# Tuning a minibinder against a Tannerella transcriptional accessory protein

The starting design is a 91-residue minibinder that lays a helix across the β-strands of its target, a transcriptional accessory protein from Tannerella, and pairs one of its own strands with their exposed edge. All structures here are modelled and all effects on binding are predicted from them, with nothing measured.

Target sequence: MDTHTTSNEIQIELTDEVAQGTYVNLAVIAHSEDEFVFDFIRLVPGVPKAKVKCRLIMTPDNARRLLHTLDENLRQYDETRQGGGADDANSFGGMLPPIGKPGEA

Starting binder: LKIYALPKYYDPEKEIIFKFALKLILDKAKYFYGDDYGEDYELEEYDDSELEKFDPKNAFYVNAIDLDDPDGGYEPLYSFVVKVDDDDLNQ

Predicted structure:
């Protein structure tokens, strides 16, 4: 059964190595005109060396799509926890003076 | 290669992250612009007038985010703008 015989079905393989997942605690995000590069690192206290666990490369448009999807997922997460807390113009609305933004960068 | 660093404060618990980010910046300069870059650099303090002059073809932006910091909020720990002079481009 080839992928071409099931045109709408994609075969997905998840190796054991990837299925374990990778803990990361530092992200270094760089972008140029054409690419966003995400380096995810595990920094171990007391160890003077750090290892980049994975590097992901995507277009600016795909980075924006990822941001949007993550934001939607976090809003759903927050609604379940808060049970209906106020949800005004937060990180994207002009809420923060000179904001704007969820991070000063 | 000029590297403009946003925060300039001493924090010995986070200095290793700053040094690690610099190493990644040099690696990314080689990735974006070629192997001739990332050997020499000038580290300068953040300057708004220089940021407004950056052409995205000659610069890239780097943010280092400490995901484990419960007090860090949503802002990057360190932010950098890396500018490559036109004389250094391979094109």
């Amino acid at each position: 059964m080839d992928t071409h015989t099931t045109s709408n079905e994609i075969q997905i393989e998840l190796t054991d190595e990837v299925a374990q997942g990778t803990y990361v605690n530092l992200a270094v995000i760089a972008h140029s005109e054409d690419e966003f590069v995400f380096d995810f690192i595990r920094l171990v206290p007391g160890v003077p060396k750090a290892k980049v666990k994975c590097r992901l490369i995507m277009t600016p448009d795909n980075a924006r799509r990822l941001l949007h999807t993550l934001d939607e997922n976090l809003r759903q997460y927050d609604e379940t926890r808060q049970g209906g807390g106020a949800d005004d113009a937060n990180s994207f609305g002009g809420m923060l003076p000179p904001i704007g933004k969820p991070g000063e960068a | 290669l000029k590297i403009y660093a946003l925060p300039k404060y001493y924090d010995p618990e986070k200095e290793i992250i700053f040094k690690f980010a610099l190493k990644l910046i040099l690696d990314k300069a080689k990735y974006f612009y070629g192997d001739d870059y990332g050997e020499d650099y000038e580290l300068e303090e953040y300057d708004d007038s220089e940021l407004e002059k950056f052409d995205p073809k000659n610069a890239f932006y780097v943010n280092a985010i400490d995901l484990d910091d419960p007090d860090g909020g949503y802002e990057p720990l360190y932010s950098f703008v890396v500018k490559v002079d036109d004389d250094d481009l391979n094109q």

The binder's third strand and the following loop make the pairing, with Tyr61, Asn63, Ile65 and Leu67 forming backbone hydrogen bonds to target His31, Ile29, Ala27 and Asn25, respectively. Its first helix, from Ile16 to Phe32, covers a largely hydrophobic face that includes target Leu26, Val28, Val37 and Ile41, with the target's charged Glu35, Asp39 and Arg55 close by.

Every replacement is in the binder. Each mutant is made from and compared with the current lead, meaning the best design up to that point.

## The middle of the helix and the paired strand

Asp27Trp replaces a helix residue that forms a salt bridge with target Arg55. In its presence, predicted binding is diminished, and the starting design remains the lead. The mutant cannot be placed reliably on the target, so its contacts are unknown. Tryptophan removes the charge and adds a large ring, and either change could contribute.

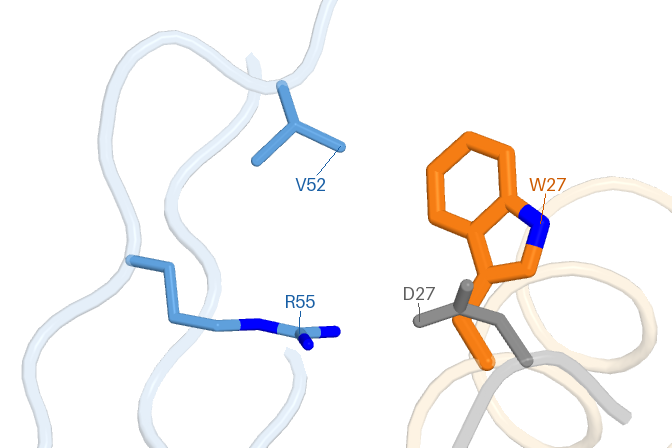
Asp27Trp beside target Val52 and Arg55, with the old side chain in gray, the new one in orange and target residues in blue. Throughout, dashed lines are the polar contacts of just the one model drawn; the description keeps to bonds found in a majority of the models.

Tyr61Phe takes the hydroxyl off a strand residue that lies against target His31 and pairs with its backbone. Grafting it onto the current lead leaves the modelled grip about the same, and it is not kept. Phenylalanine preserves both interactions, which suggests that the hydroxyl adds little.

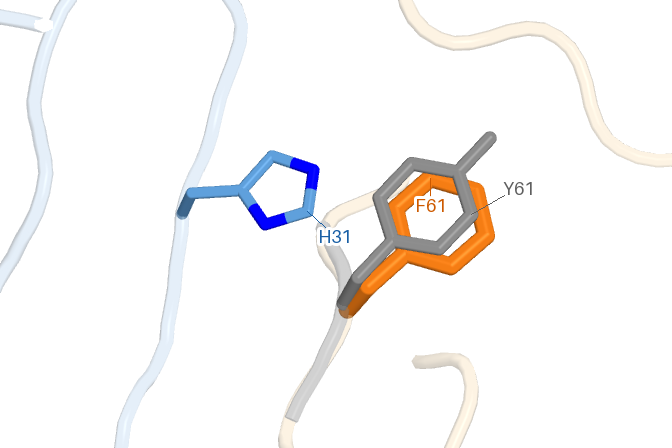
Tyr61Phe next to target His31.

Further along the strand, Asp66Tyr changes a residue that only grazes target Asn25 and Leu26. This mutant is predicted to bind more loosely than the current lead. The tyrosine settles against target Asn25, but neighboring binder Leu67 loses its packing with target Leu26. The new contact may come at the expense of a more useful hydrophobic one.

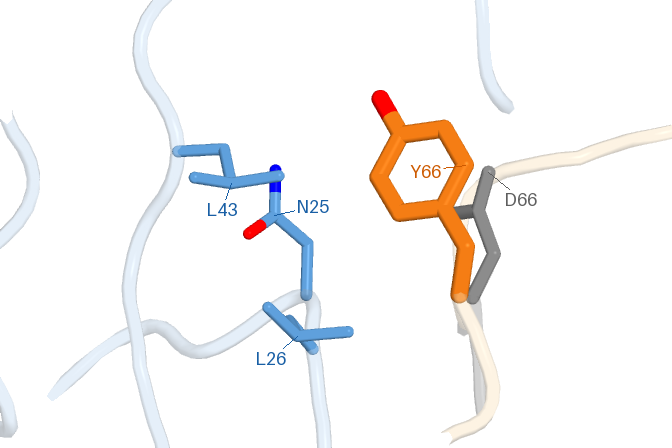
Asp66Tyr with target Asn25, Leu26 and Leu43.

Lys28Leu alters a helix position with mixed surroundings. The lysine rests on target Ala30 and Val37 and forms a salt bridge with target Asp39, but also sits near the positive charge of target Arg55. The Lys28Leu variant gains predicted affinity and becomes the current lead.

Leucine keeps both nonpolar contacts, while binder Tyr31 now reaches target Ile57 and binder Phe32 reaches target His31. A plausible reading is that the salt bridge does not repay the cost of partly burying a lysine near an arginine. Leucine covers the same hydrophobic patch without that repulsion and without a charged group to strip of water.

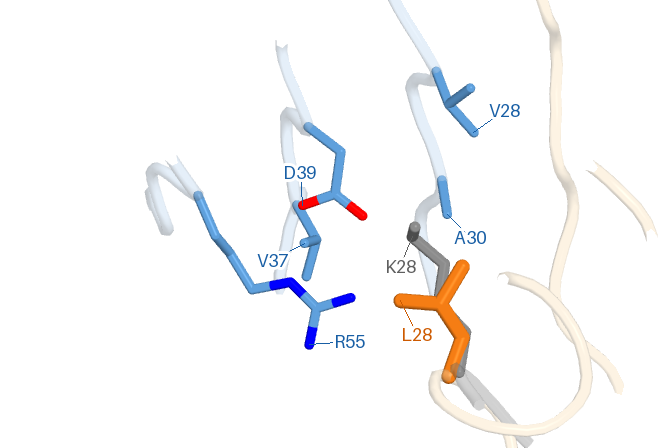
Lys28Leu among target Val28, Ala30, Val37, Asp39 and Arg55.

## The end of the helix and both ends of the strand

Tyr31Arg replaces a helix residue that hydrogen-bonds to target Glu35 and lies against target Glu35, Val37 and Ile57. Taken on its own, it is predicted to be about neutral for binding, so tyrosine stays. Arginine makes a salt bridge with target Glu35 and still meets Ile57, though no longer Val37, and binder Phe32 picks up contact with that same glutamate. The new charge pair may roughly offset the lost ring packing.

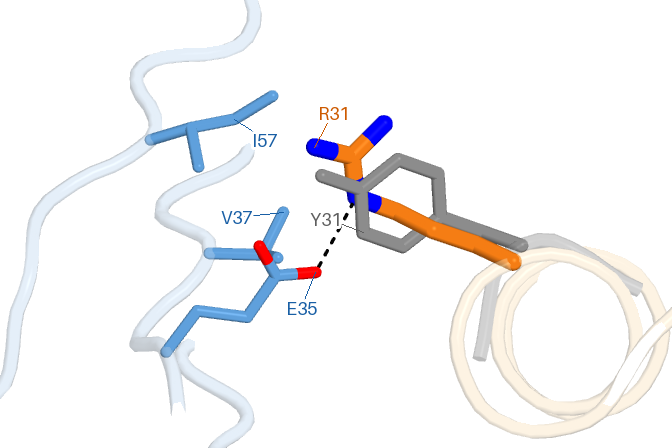
Tyr31Arg with target Glu35, Val37 and Ile57.

Phe32His and Leu67Thr come together. Binder Phe32 sits against target His31, Ser32 and Val37, while binder Leu67, in the loop after the strand, contacts target Asn25 and Leu26 and bonds to the former's backbone. With both replacements present, predicted binding is greatly diminished. No dependable arrangement of the complex emerges. Each swaps a hydrophobic side chain for a smaller, more polar one, which could weaken both ends of the interface, but their shares cannot be separated.

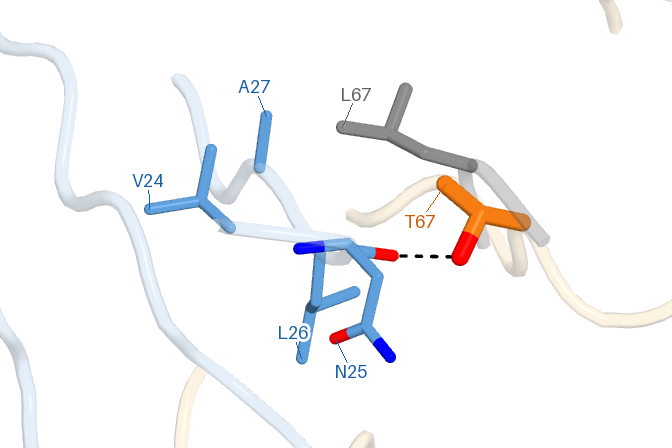
Leu67Thr beside target Val24, Asn25, Leu26 and Ala27.

Phe32Pro with Asp66Arg again removes the ring from target His31, Ser32 and Val37, and also reverses the charge of the strand residue skimming target Asn25 and Leu26. Adding this pair to the current lead loosens its computed grip sharply. The mutant's position on the target is uncertain. Proline lacks a backbone NH and may distort the end of the helix, although the arginine could also be responsible.

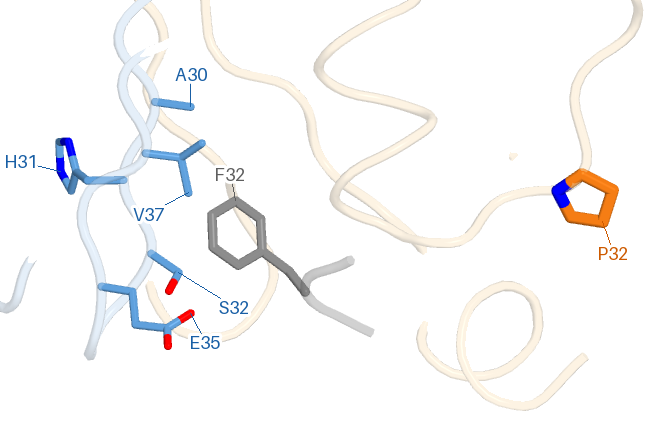
Phe32Pro, with the mutant laid onto the earlier design's pose, near target Ala30, His31, Ser32, Glu35 and Val37.

Asp27Glu lengthens the helix acid paired with target Arg55, and the accompanying Ala59Ser adds a hydroxyl to a strand residue at the fringe of target Ser32. In predicted binding, this mutant is probably indistinguishable from the current lead, and neither replacement is kept. Glutamate finds no lasting partner, and serine remains peripheral. Unless serine compensates, the salt bridge seems dispensable, which points to bulk as the likelier trouble with Asp27Trp.

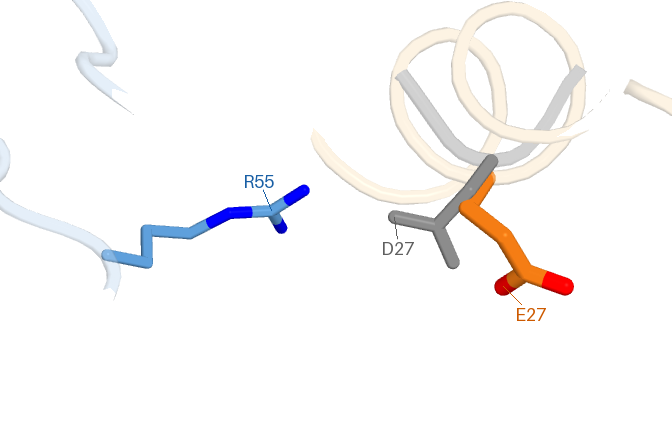
Asp27Glu and target Arg55.

Phe60Asn changes the aromatic residue near the start of the strand, where it leans on target Ser32. The variant loses a great deal of predicted affinity. There is no trustworthy bound structure to inspect, and the old contact alone hardly explains so large a drop. Asparagine is more polar and less suited to β-strands, so the phenylalanine may help hold the binder's own strand in shape for pairing.

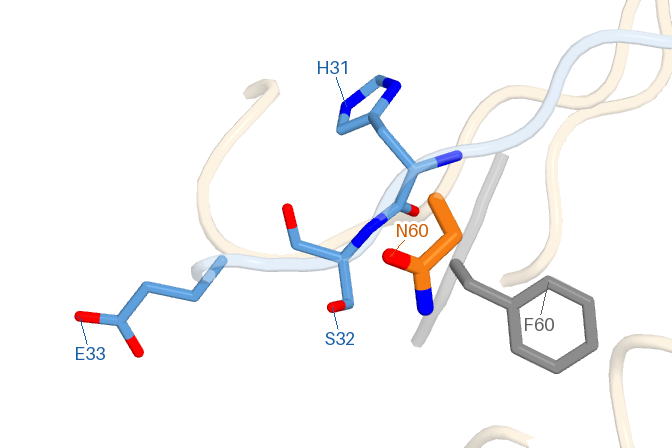
Phe60Asn near target His31, Ser32 and Glu33.

## The loop after the strand

Asp68Val replaces a loop residue that rests against target Asn25 and hydrogen-bonds to target Tyr23 and Asn25. By itself, it is predicted to disfavor binding. Valine still touches the asparagine, but both hydrogen bonds vanish, and binder Ile65 loses contact with target Ile29. This polar corner seems to need a hydrogen-bond acceptor, which valine's side chain cannot supply.

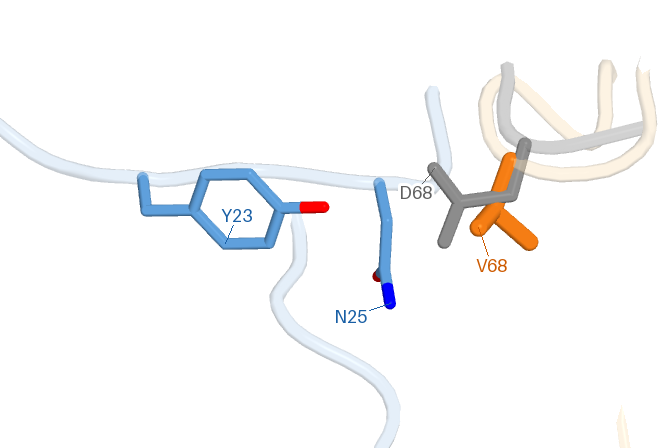
Asp68Val with target Tyr23 and Asn25.

Leu67Asn puts a polar side chain of similar size where leucine covers target Asn25 and Leu26 and makes the end hydrogen bond of the strand pairing. In its presence, modelled binding falls steeply. Asparagine still contacts both residues, and binder Leu24 gains contact with target Asp39, but the backbone bond to target Asn25 is gone. Leucine's hydrophobic fit probably holds the loop where that bond can form, so even a backbone interaction can depend on the side chain.

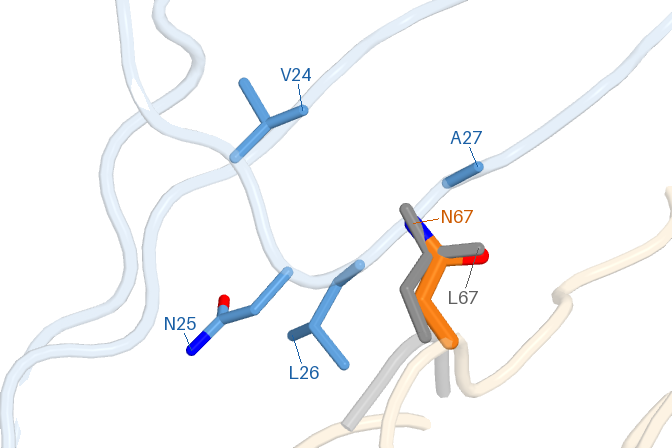
Leu67Asn alongside target Val24, Asn25, Leu26 and Ala27.

Just before the loop, Ile65Phe and Asp66Leu change adjacent strand residues. The isoleucine pairs with the backbone of target Ala27 and touches target Ile29, while the aspartate only brushes target Asn25 and Leu26. Grafting both onto the current lead leaves its expected grip essentially unchanged, and they are set aside. Phenylalanine reproduces the old contacts, and leucine makes only glancing ones, now including target Leu43. The extra hydrophobic surface apparently finds little to bury itself against.

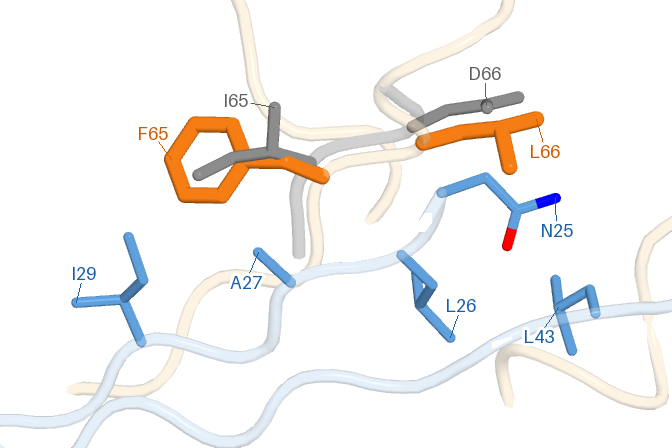
Ile65Phe and Asp66Leu with target Asn25, Leu26, Ala27, Ile29 and Leu43.

## The hydrophobic face and the surrounding loops

Phe20Ile comes with Ala59Thr. The helix phenylalanine sits among target Leu26, Ile41, Ala50 and Val52, and the strand alanine is just within reach of target Ser32. The pair is predicted to bind more tightly, and both join Lys28Leu in the current lead.

Isoleucine keeps only target Leu26 and Ala50 as partners, and threonine stays marginal, so the contacts do not explain the gain. A smaller side chain might let the helix seat more comfortably, or the β-branched threonine might steady the strand. Neither replacement is tested alone, so the credit belongs to the pair.

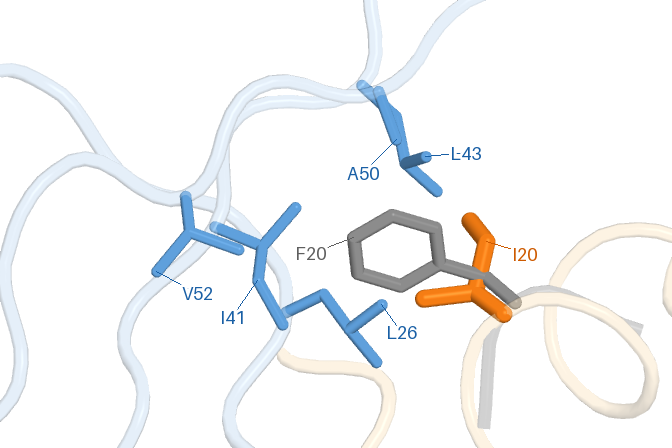
Phe20Ile among target Leu26, Ile41, Leu43, Ala50 and Val52.

Asp86Pro changes a loop residue near the binder's C-terminus that has no persistent contact with the target. The variant keeps about the same predicted affinity and is not carried forward. Proline makes no lasting contact either, as one would expect at a position away from the interface.

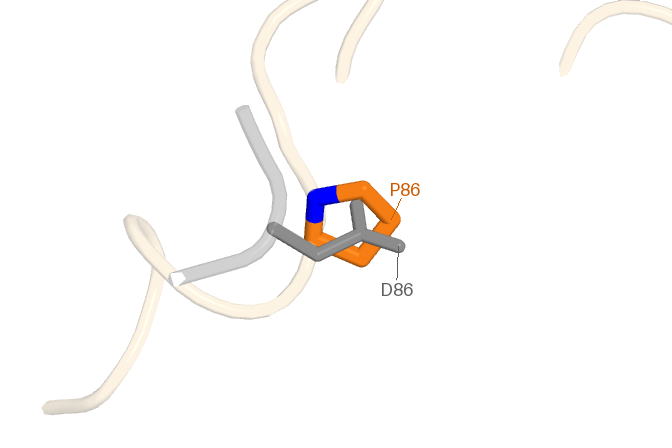
Asp86Pro, with no target residue close enough to be drawn.

Phe32Asn with Leu67Arg replaces both the ring lying on target His31, Ser32 and Val37 and the leucine lying on target Asn25 and Leu26. Taken together, they are predicted to disfavor binding strongly. Asparagine has no stable target contact, and arginine lies against target Asn25 and Leu43 without the backbone bond. Binder Tyr31 also lets go of target Glu35, and binder Ile17 of target Leu43, although binder Leu24 now meets target Asp39. The spread of losses suggests that the helix shifts when both ends of the interface are disturbed.

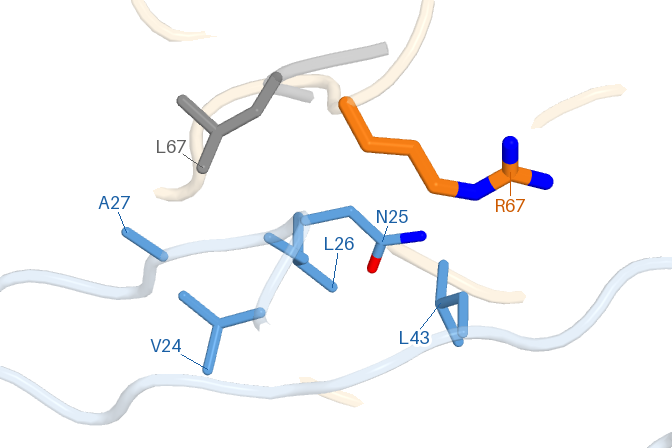
Leu67Arg with target Val24, Asn25, Leu26, Ala27 and Leu43.

Another mutant combines Phe32Asn with Lys57Tyr, removing the same ring and changing a loop lysine that skirts target Glu33. In their presence, computed binding is diminished. Neither new side chain engages the target steadily, and binder Tyr31 loses its packing against target Glu35 and Val37. The missing ring is the likelier cause, given how little the lysine touches, though it is not isolated. The drop is milder than with Phe32Asn and Leu67Arg, which fits an added cost for losing the leucine.

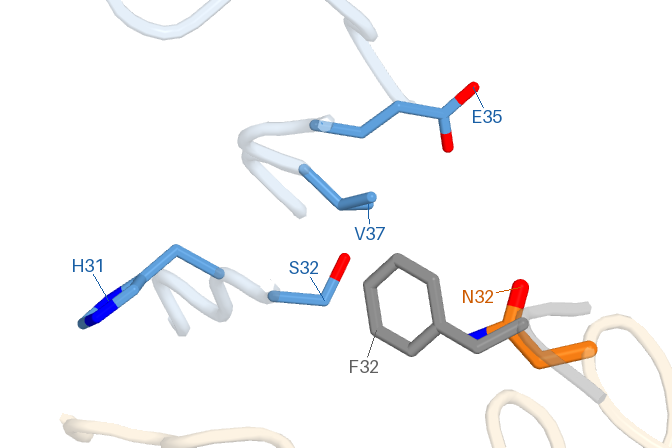
Phe32Asn near target His31, Ser32, Glu35 and Val37.

Ile17Met alters a residue early in the helix that nestles against target Leu26 and Leu43. Placing it on the current lead leaves the predicted grip much as it is, so isoleucine stays. Methionine reaches the same partners, suggesting that this patch accepts more than one shape of nonpolar side chain.

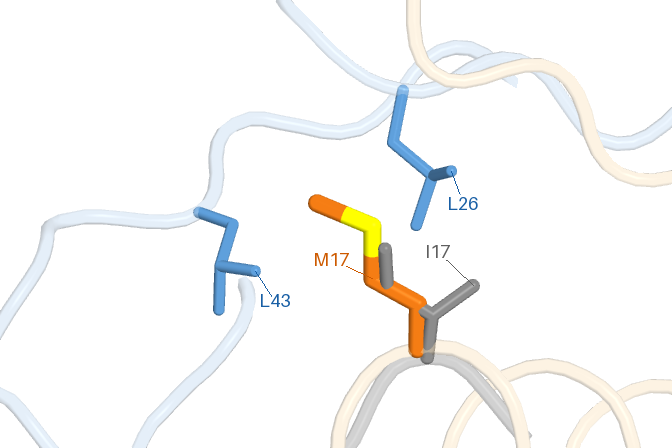
Ile17Met against target Leu26 and Leu43.

Asp35Val removes a charge from the loop after the helix, where the aspartate has no regular target partner. This mutant is expected to bind more tightly and becomes the current lead. Valine has no steady contact of its own, but binder Phe32 now also rests on target Ala30. The effect is presumably indirect. Valine may change how the loop positions the end of the helix, or losing the acid may ease longer-range repulsion from the target's acidic residues.

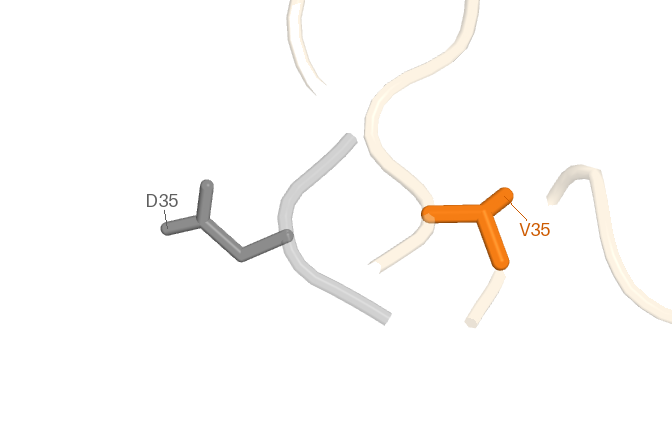
Asp35Val, with the old binder laid onto the new pose and no target residue near enough to be drawn.

Tyr33Arg and Leu67Pro change a helix residue that lightly meets target Ser32 and the loop leucine seated on target Asn25 and Leu26. The variant loses predicted affinity, and the lead stands. Arginine has no consistent target contact, while proline only grazes the leucine's old partners and has no NH to donate to the target backbone. The strand's end bond disappears, and binder Asp68 loses its hold on target Tyr23 and Asn25. New contacts from binder Leu24 to target Asp39 and binder Pro56 to target Glu33 apparently do not compensate. The loosened loop points toward proline, though arginine may contribute.

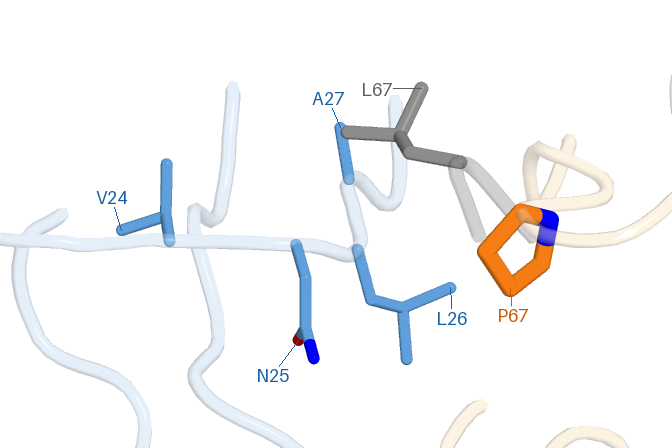
Leu67Pro beside target Val24, Asn25, Leu26 and Ala27.

## The whole interface

The best design carries Phe20Ile, Lys28Leu, Asp35Val and Ala59Thr. It is predicted to bind far better than the start, and its interface is modelled with confidence.

Final binder: LKIYALPKYYDPEKEIIFKIALKLILDLAKYFYGVDYGEDYELEEYDDSELEKFDPKNTFYVNAIDLDDPDGGYEPLYSFVVKVDDDDLNQ

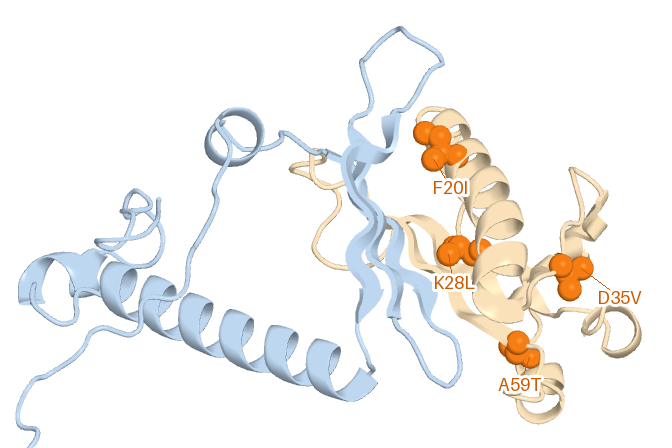
The whole final complex, with the target in pale blue, the binder in pale orange and the side chains that differ from the start as orange spheres.

The predictions favor a binder that pairs a strand with the target's edge from Asn25 to His31 and supports that strand at both ends. At one end they favor aromatic Phe60 on the binder. At the other they favor hydrophobic Leu67 against target Leu26, followed by an acceptor such as Asp68 for target Tyr23 and Asn25. Each of these preferences is backed by a single replacement. In between, phenylalanine is tolerated at binder position 61, and at 65 when accompanied by Asp66Leu, with the backbone bonds intact.

On the binder's helix, the predictions favor aliphatic side chains at positions 17 and 28, and the best design fills out that face with Ile16, Ile20 and Leu24. Leucine is preferred to lysine at 28 even at the price of a salt bridge, while position 31 can address target Glu35 with tyrosine or arginine. Binder Phe32 looks worth keeping, since every mutant lacking it fares worse, though each also carries a second replacement. Ile20 and Thr59 are favored as a pair in the binder, as is valine over aspartate at its loop position 35.

The predictions argue against asparagine at binder position 60, polar residues or proline at 32 and 67, valine at 68, tryptophan at 27 and tyrosine at 66. Overall, they favor an intact strand pairing and well-fitted nonpolar packing over extra bulk or additional salt bridges.